The starting design is an antibody Fv, a paired heavy and light variable domain, directed at the heme-degrading monooxygenase HmoA from Propionivibrio. Every structure here is a model, and every verdict on binding comes from a prediction of the interface, not from an experiment.

Target sequence: MFKVILKRTVPAGKEKELLALVTQLRIGASGQEGYISGETLHNSAKPEEYVVISIWDSEKSWLDWLASEARIAVQTQIDELLGTPTICESYVYPHMTHTV

Starting design: VH: QVQLQQSGAELMKPGASVKISCKSTGYIFAYYFTEWIKQRPGHGLEWIGEIFPGFGITNYNEKFKGKATFTADTSSNTAYMQLSSLTFEDSAVYYCARLKRYSKSDSTDYWGQGTSVTVSS VL: DIVMTQSPSSLSASLGGRVTITCKASQDIGHNVGWYQHRPGKGPRLLIHYFKKLQPGIPSRFSGGGSGRDYSFNISNLEPEDIATYYCLQYYYGTTFGGGTKLEIK

Folding the sequences together gives this model.
């Protein structure tokens, strides 16, 4: 399991357009091999701060999506809309052996 | 239209470090992996690793961990590879490239012209 | 890392002839293999993508095939400009070149 957290700052008045574009990303990602799920949230105290939490069966599946032209086309529109970059953080579950 | 332009040849001494640049034009640099490949005569091509500038994701061939370090500057559309603790085995031509990796795309590979690094005493 | 074992390491053939180069992956790579030409004094050139897809502008005398772990690359009707080193490349997980095949034409 490979979990990705995508962070975006959404200026006031651009929420509807952003959510439409994120929906397009989710539709595209749902057709990608290895996609598991995704959800879109915003920070309860800072509602301009949005996150998408997406789950993939592997890092390979995520990297294949990340480099896909379908994703790039929509992400280009998101970047133009927001004027600030999307921040990506990725996580894996700890291995069965507990290592520091 | 798509172009990767690399920095010029480097003549280096053992133990030094060198930084190779790869400037991209004709596409949005932040949205694509930039690959680094070593070509050493008699040893073939070796994939060193890659960087995804938009998210700062790096992947290294295990053989080159500790030898190569990738950075990128999205404002200048430039990827960098630093090679540390140079030895004569690091003498090679180094390429940056945007490799075609996905069967769903009709795009092709784009390669830089190569940067020759020569390590001699 | 996925190892790509390429065979042969070198070969010599006649003009108009045919050659076959193979790569065996250390695991199933799901057709995620490309074939590259590296001519002396030139940069590498992608010939075949996704095990059998010929790139635009590449002559049909180049071809690829295989499945699972076992992949092949063929050149028919050899021409003098085919003197080069040829590489397979897997991109299923990470990225790994084969050891290369140096082609000479006698």
């Amino acid at each position: 399991m490979f979990k990705v957290i995508l962070k975006r700052t959404v200026p006031a008045g651009k929420e509807k357009e952003l959510l439409a574009l994120v929906t397009q990303l989710r539709i595209g990602a749902s057709g990608q091999e290895g996609y598991i799920s995704g959800e879109t949230l915003h920070n309860s105290a800072k509602p301009e701060e949005y996150v998408v939490i997406s789950i993939w069966d592997s890092e390979k599946s995520w990297l294949d999506w990340l480099a896909s032209e379908a994703r790039i086309a929509v992400q280009t529109q998101i970047d133009e809309l927001l004027g600030t970059p999307t921040i990506c953080e990725s996580y894996v579950y700890p291995h069965m052996t507990h290592t520091v | 239209q798509v172009q990767l332009q690399q920095s010029g040849a480097e003549l280096m001494k053992p133990g030094a470090s060198v930084k190779i640049s790869c400037k991209s034009t004709g596409y949005i640099f932040a949205y694509y992996f930039t690959e680094w490949i070593k070509q050493r005569p008699g040893h073939g091509l070796e994939w060193i690793g890659e960087i995804f500038p938009g998210f700062g994701i790096t992947n290294y061939n295990e053989k080159f961990k500790g030898k190569a370090t990738f950075t990128a500057d999205t404002s200048s559309n430039t990827a960098y590879m630093q090679l540390s603790s140079l030895t004569f085995e690091d003498s090679a031509v180094y390429y940056c490239a945007r490799l075609k990796r996905y069967s769903k795309s009709d795009s092709t590979d784009y390669w830089g012209q190569g940067t020759s690094v020569t390590v001699s005493s | 890392d996925i190892v790509m074992t390429q065979s042969p390491s070198s070969l010599s053939a006649s003009l108009g002839g045919r050659v076959t180069i193979t790569c065996k992956a250390s695991q199933d790579i799901g057709h995620n293999v490309g074939w590259y030409q590296h001519r002396p004094g030139k940069g590498p050139r992608l010939l075949i993508h996704y095990f059998k897809k010929l790139q635009p502008g590449i002559p049909s005398r180049f071809s690829g095939g295989g499945s699972g772990r076992d992949y092949s690359f063929n050149i028919s009707n050899l021409e003098p400009e085919d003197i080069a080193t040829y590489y397979c490349l897997q991109y299923y997980y990470g990225t790994t070149f084969g050891g290369g095949t140096k082609l000479e034409i006698k």

Heavy and light chain residues carry the prefixes H: and L:, and unprefixed residues belong to the target. Numbering runs sequentially along each chain.

The Fv sits on a mostly helical surface. In CDR-H1, H:Y31 lies against I72, T76 and D79 and hydrogen-bonds to D79, H:Y32 rests on I72, and H:F33 covers L66 and A67. In CDR-H2, H:F52 meets L66, while H:F55 reaches a largely nonpolar patch of L6, W62, L66, T86 and C88. In CDR-H3, H:Y102 lies over D64 and A67 with a hydrogen bond to D64, and H:S105 hydrogen-bonds to E69. From CDR-L3, L:Y92 leans on K60.

Each mutant is compared with the parent sequence, the best design up to that point.

## Mutant 1

H:Y31I + H:F55M + H:I57F is predicted to be strongly deleterious. No reliable complex emerges, so only the old contacts can guide us. Isoleucine cannot make the H:Y31 hydrogen bond to D79, methionine replaces a rigid ring with a flexible chain, and phenylalanine adds bulk where H:I57 only grazes W62, L63 and L66. Any of these could be responsible.

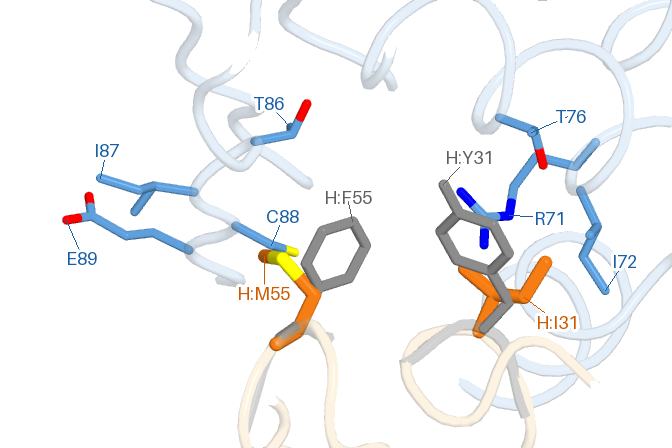
H:F55M and H:Y31I are laid onto the parent's pose near I72, T76, T86 and C88, with old side chains gray, new ones orange and target residues blue. Throughout, dashed lines are the polar contacts of just the one model drawn; a bond that most other predictions lack is treated as absent in the text.

## Mutant 2

The single swap H:R101I is also predicted to be strongly deleterious. This CDR-H3 arginine has no persistent contact with the target, yet the mutant cannot be placed with confidence. The contacts do not explain the result, and the parent sequence stays.

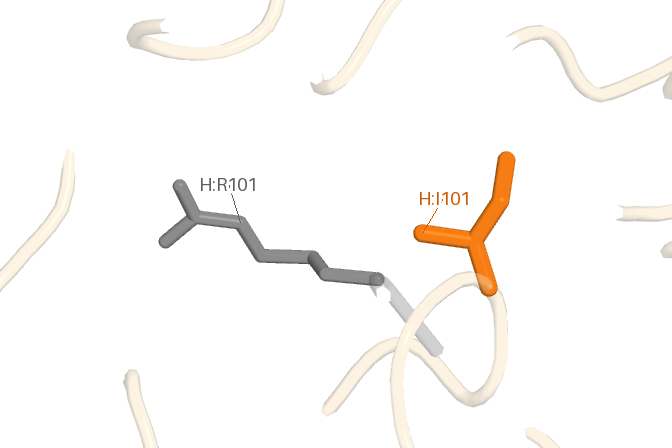
H:R101I is shown on the parent's pose, with no target residue close enough to draw.

## Mutant 3

For H:Y31D + H:F52L + H:K104E + L:Y92R, the prediction is severely deleterious, and the binding geometry is unresolved. Aspartate puts a negative charge where tyrosine bonded to the acidic D79, and arginine puts a positive one beside K60, so repulsion is plausible at both sites. Leucine also removes the ring next to L66, and H:K104E reverses a charge that only brushes Q32.

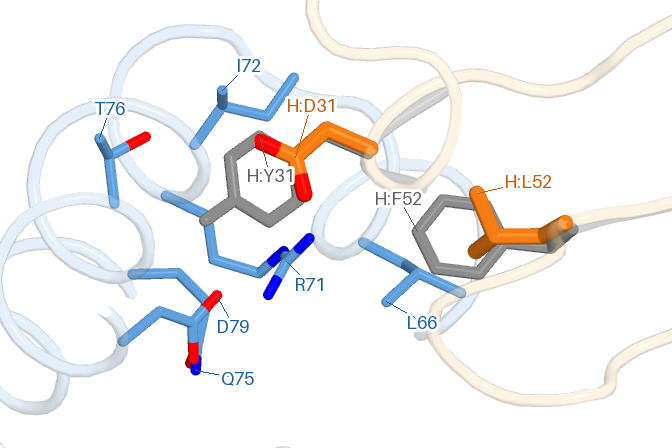
H:Y31D and H:F52L are overlaid on the parent's pose beside L66, I72, T76 and D79.

## Mutant 4

H:F55Y + L:Y93S + L:T95A is predicted to be beneficial and becomes the parent sequence. H:Y55 keeps its ring against L66, T86 and C88 but no longer rests on L6 and W62. L:S93 gives up a marginal touch on K60, L:95 stays off the target, and the bond from H:S105 to E69 disappears.

Tyrosine may suit a site where nonpolar residues border polar ones such as T86. Still, the contacts show no obvious gain, and none of the swaps can be credited alone.

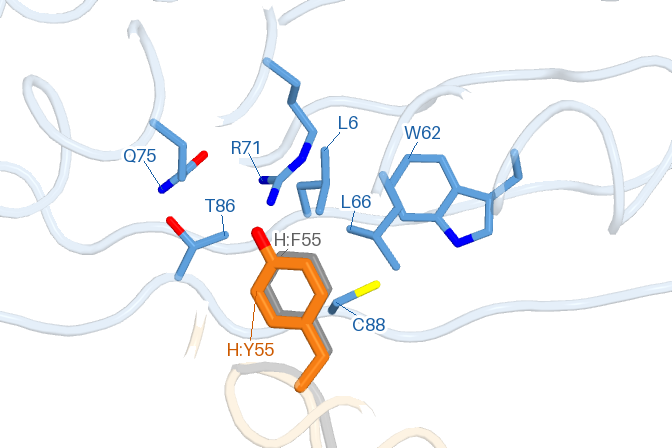
H:F55Y is shown among L6, W62, L66, R71, T86 and C88.

## Mutant 5

H:S105D is predicted to be neutral. Serine now only skims E69, whereas aspartate presses against it and brings like charges together. H:Y102 also loses its contact with A67. Closer packing may offset these costs, or the site may be exposed enough for water to screen the charges. The swap is not kept.

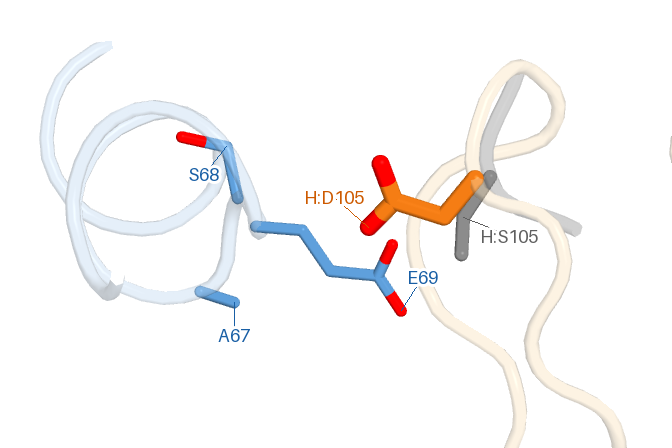
H:S105D is shown next to A67, S68 and E69.

## Mutant 6

A strongly deleterious effect is predicted for H:Y31D + H:Y55G + H:Y102P, which yields no dependable model of the complex. Each heavy-chain CDR loses a tyrosine: the one on I72, T76 and D79, the one on L66, T86 and C88, and the one on A67. Besides removing packing surface, glycine loosens a backbone and proline constrains one, so the loops may change shape too.

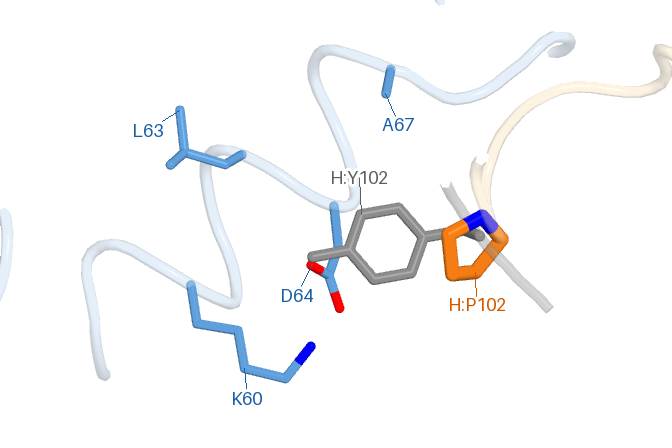
H:Y102P is placed on the parent's pose facing K60, L63, D64 and A67.

## Mutant 7

L:Y92D is predicted to be neutral and is set aside. Aspartate lies against K60 as tyrosine did, but no salt bridge appears despite the opposite charges, and H:Y102 slips off A67. The ring at L:92 seems dispensable, and an acid near a lysine does not guarantee a gain.

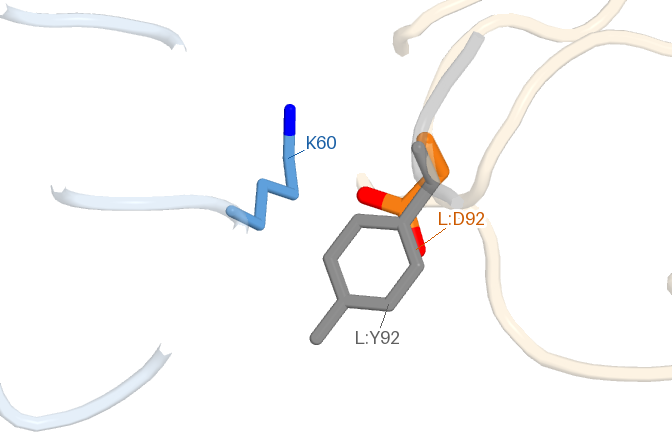
L:Y92D is shown beside K60.

## Mutant 8

H:R101I, now made on the mutant 4 background, is predicted to be beneficial and is carried forward. Arginine had no lasting target contact, and isoleucine only grazes K60, but the backbone of L:Y91 gains a hydrogen bond to that lysine.

Removing a positive charge may let K60 approach more easily. That cannot be the whole explanation, because the same swap was strongly deleterious in mutant 2. Its predicted effect evidently depends on the background, which here includes H:Y55, L:S93 and L:A95.

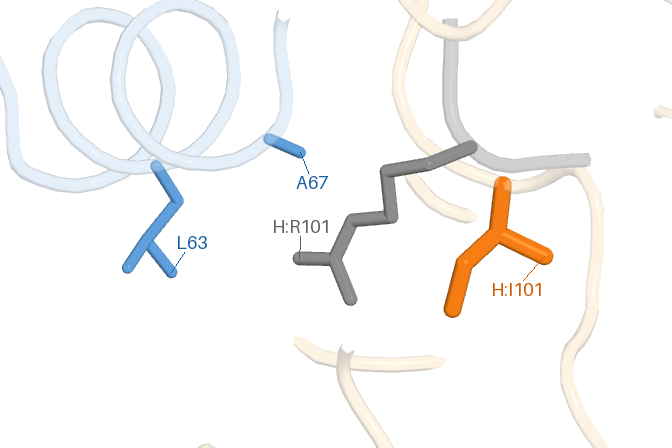
H:R101I is shown near L63 and A67.

## Mutant 9

H:Y31L + H:S103Q + L:Y91I is predicted to be highly deleterious. Leucine still covers I72 and T76 but cannot hydrogen-bond to D79. L:I91 loses the backbone bond to K60, and H:Y102 lets go of L63, D64 and A67.

There are new contacts as well: H:Q103 rests on A67 and bonds to its backbone, H:I28 meets T76, and H:S105 meets E69. These apparently fail to repay the losses, perhaps because glutamine displaces its neighbor H:Y102.

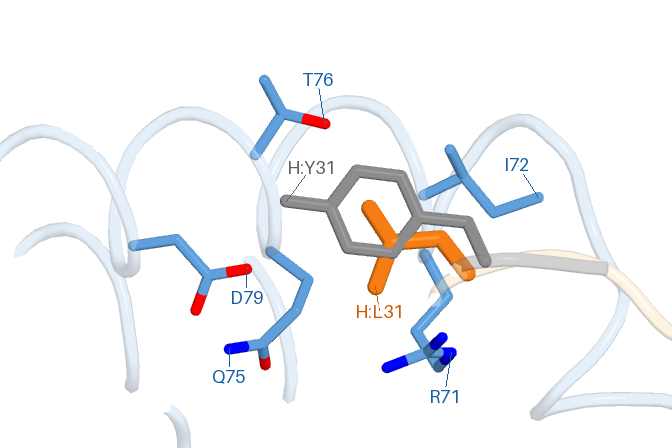
H:Y31L is shown against I72, Q75, T76 and D79.

## Mutant 10

The CDR-L1 swap L:H31N comes out neutral in the prediction. Neither histidine nor asparagine engages the target, which fits an exchange of polar side chains outside the interface. The parent sequence is unchanged.

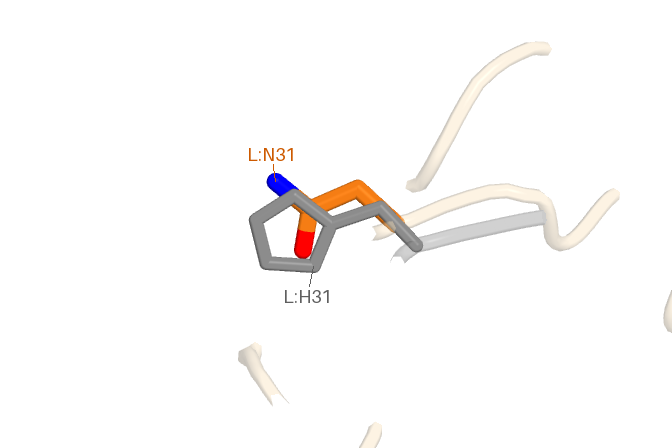
L:H31N is shown with no target residue near enough to draw.

## Mutant 11

H:Y31K + H:I57V + L:N32W is predicted to be strongly deleterious, with no convincing placement on the target. Lysine could in principle pair with D79, but it lacks the flat ring that covers I72 and T76. Valine trims a side chain at the fringe of W62 and L66, and tryptophan may crowd K60, which L:N32 only brushes. The separate costs are unknown.

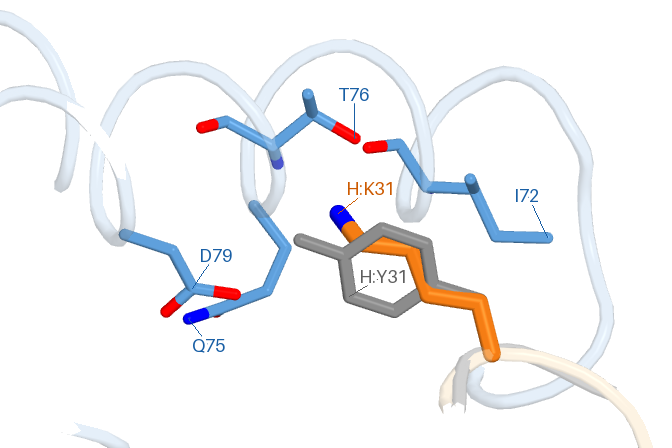
H:Y31K is laid onto the parent's pose near I72, Q75, T76 and D79.

## Mutant 12

H:S105E is predicted to be neutral and is not retained. Serine makes no regular contact in this parent. Glutamate reaches E69, lies against it and hydrogen-bonds to its backbone, but also brings the two negative charges close. As with aspartate, the gains and costs may cancel.

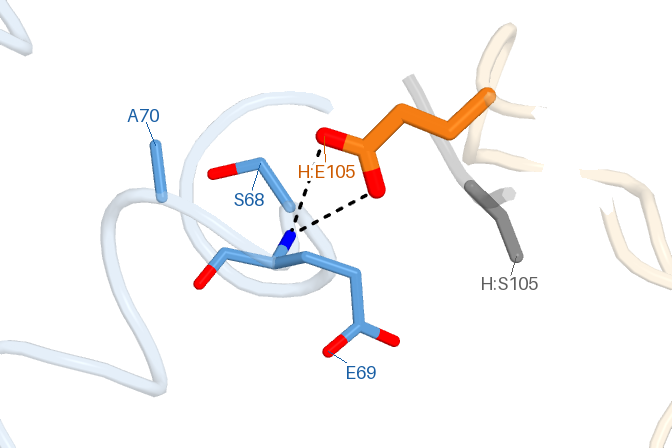
H:S105E is shown near S68, E69 and A70, with the parent laid onto the mutant's pose.

## Mutant 13

The prediction for H:Y55W + H:Y102L + L:N32S is sharply deleterious, and the docking is uncertain. In the current parent, H:Y55 rests on L66, T86 and C88 and also hydrogen-bonds to R71. Tryptophan is larger and lacks the hydroxyl suited to that bond. Leucine removes the ring spanning L63, D64 and A67, while serine shortens a residue at the edge of K60. Either tyrosine swap is a reasonable suspect.

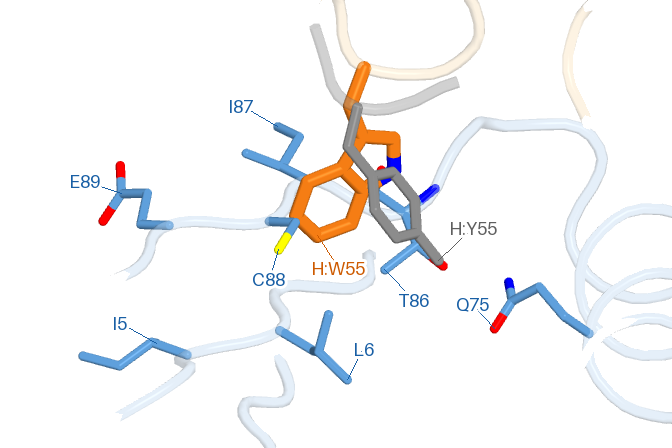
H:Y55W is overlaid on the parent's pose near L6, Q75, T86 and C88.

## Mutant 14

On its own, H:Y102V is predicted to be strongly deleterious. Where tyrosine spans L63, D64 and A67, valine scarcely reaches A67. H:Y32 also loses a hydrogen bond to E69, although H:S105 gains contact there. This swap isolates the importance of H:102, and suggests that a short hydrophobic side chain cannot replace a broad ring lying along the helix.

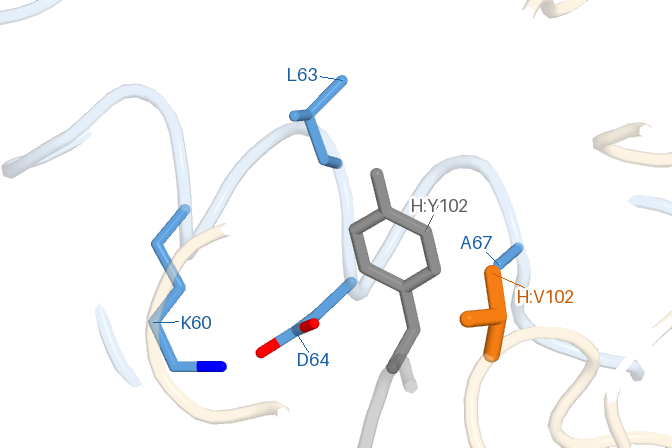
H:Y102V is shown opposite K60, L63, D64 and A67.

## Mutant 15

H:Y32F + H:Y102F + L:Y91F is predicted to be strongly deleterious, leaving no trustworthy bound model. Every ring survives and only hydroxyls are removed. The clearest casualty is the ability of H:Y32 to hydrogen-bond to E69. H:Y102 lies by the acidic D64, where a hydroxyl may also help. L:Y91 binds K60 through its backbone, so any effect there is probably indirect. The hydroxyls appear to matter, though we cannot say which.

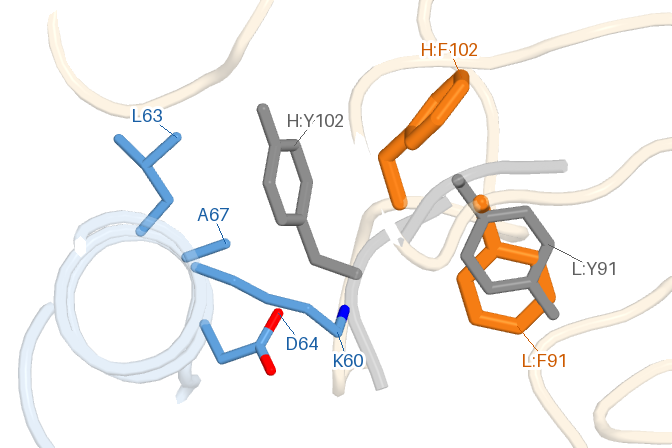
H:Y102F and L:Y91F are shown near K60, L63, D64 and A67.

## Mutant 16

H:D106W is predicted to be severely deleterious, and the model no longer settles on a clear binding mode. The aspartate has no stable target contact, so the interface offers no direct explanation. Replacing a small acid with a bulky indole may distort CDR-H3.

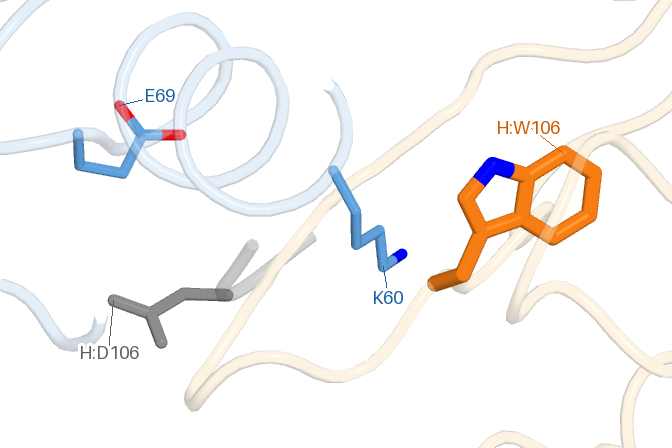
H:D106W is placed on the parent's pose near K60 and E69.

## Mutant 17

H:I28K + H:A30K + L:G30S + L:Y92S is predicted to be beneficial and is adopted. Neither heavy-chain position held a contact in the parent. Now H:K30 forms a salt bridge with D79, and H:K28 brushes T76. L:S30 stays clear of the target, and L:S92 grazes K60 much as tyrosine did.

The salt bridge is the likeliest source of the gain, although no mutant tests it alone. Unlike the lysine in mutant 11, H:K30 offers D79 a positive charge while leaving H:Y31 in place.

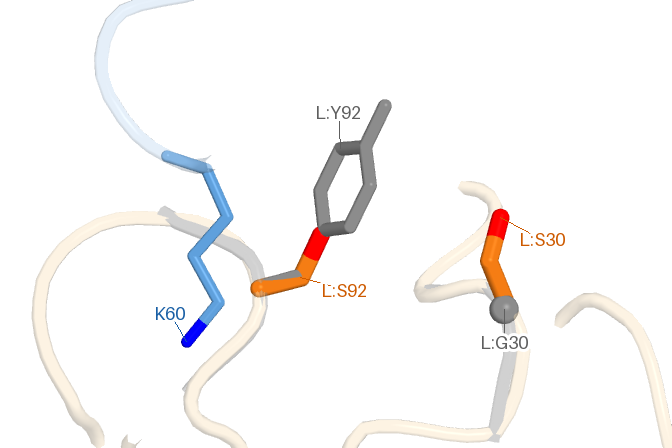
L:Y92S and L:G30S are shown with K60.

## What the target favors

Mutant 17 is the best design overall, and its interface is modelled with confidence. It carries H:I28K + H:A30K + H:F55Y + H:R101I + L:G30S + L:Y92S + L:Y93S + L:T95A, together predicted to be strongly beneficial relative to the start.

Final design: VH: QVQLQQSGAELMKPGASVKISCKSTGYKFKYYFTEWIKQRPGHGLEWIGEIFPGYGITNYNEKFKGKATFTADTSSNTAYMQLSSLTFEDSAVYYCARLKIYSKSDSTDYWGQGTSVTVSS VL: DIVMTQSPSSLSASLGGRVTITCKASQDISHNVGWYQHRPGKGPRLLIHYFKKLQPGIPSRFSGGGSGRDYSFNISNLEPEDIATYYCLQYSSGATFGGGTKLEIK

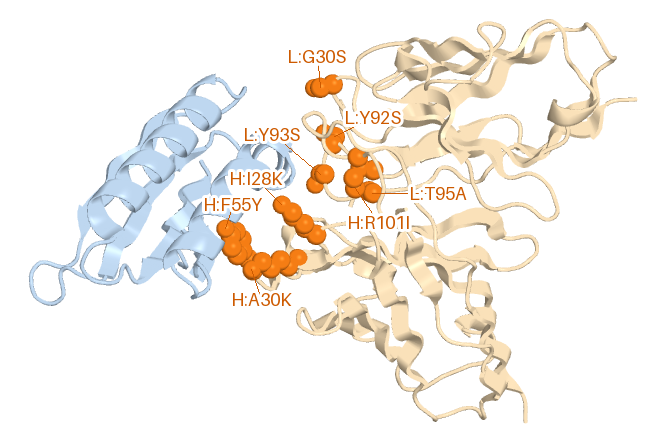
The whole final complex is shown with the target pale blue, the binder pale orange and the side chains that differ from the start as orange spheres.

The predictions favor heavy-chain aromatic rings spread over the target's helices, with polar groups meeting the charged residues alongside. H:Y102 spans L63, D64 and A67 and has the most direct support. H:Y31 covers I72 and T76 and bonds to D79, H:Y32 covers I72 and bonds to E69, and H:Y55 covers L66, T86 and C88 and bonds to R71. H:F33 and H:F52 complete the nonpolar packing around L66.

At the edges, the favored design meets D79 with a lysine at H:30, and K60 with backbone hydrogen bonds from H:I101 and L:Y91. Isoleucine at H:101 helps only in a suitable background. L:31, L:92 and H:105 tolerate the polar swaps tested singly, but gain nothing from them.

The predictions argue against shrinking H:Y102, putting tryptophan at H:106, or stripping the hydroxyls from H:Y32, H:Y102 and L:Y91 together. Every mutant that replaces H:Y31 also fares badly, though always alongside other swaps. The favored approach is to keep the aromatic core and add complementary charge from the positions beside it.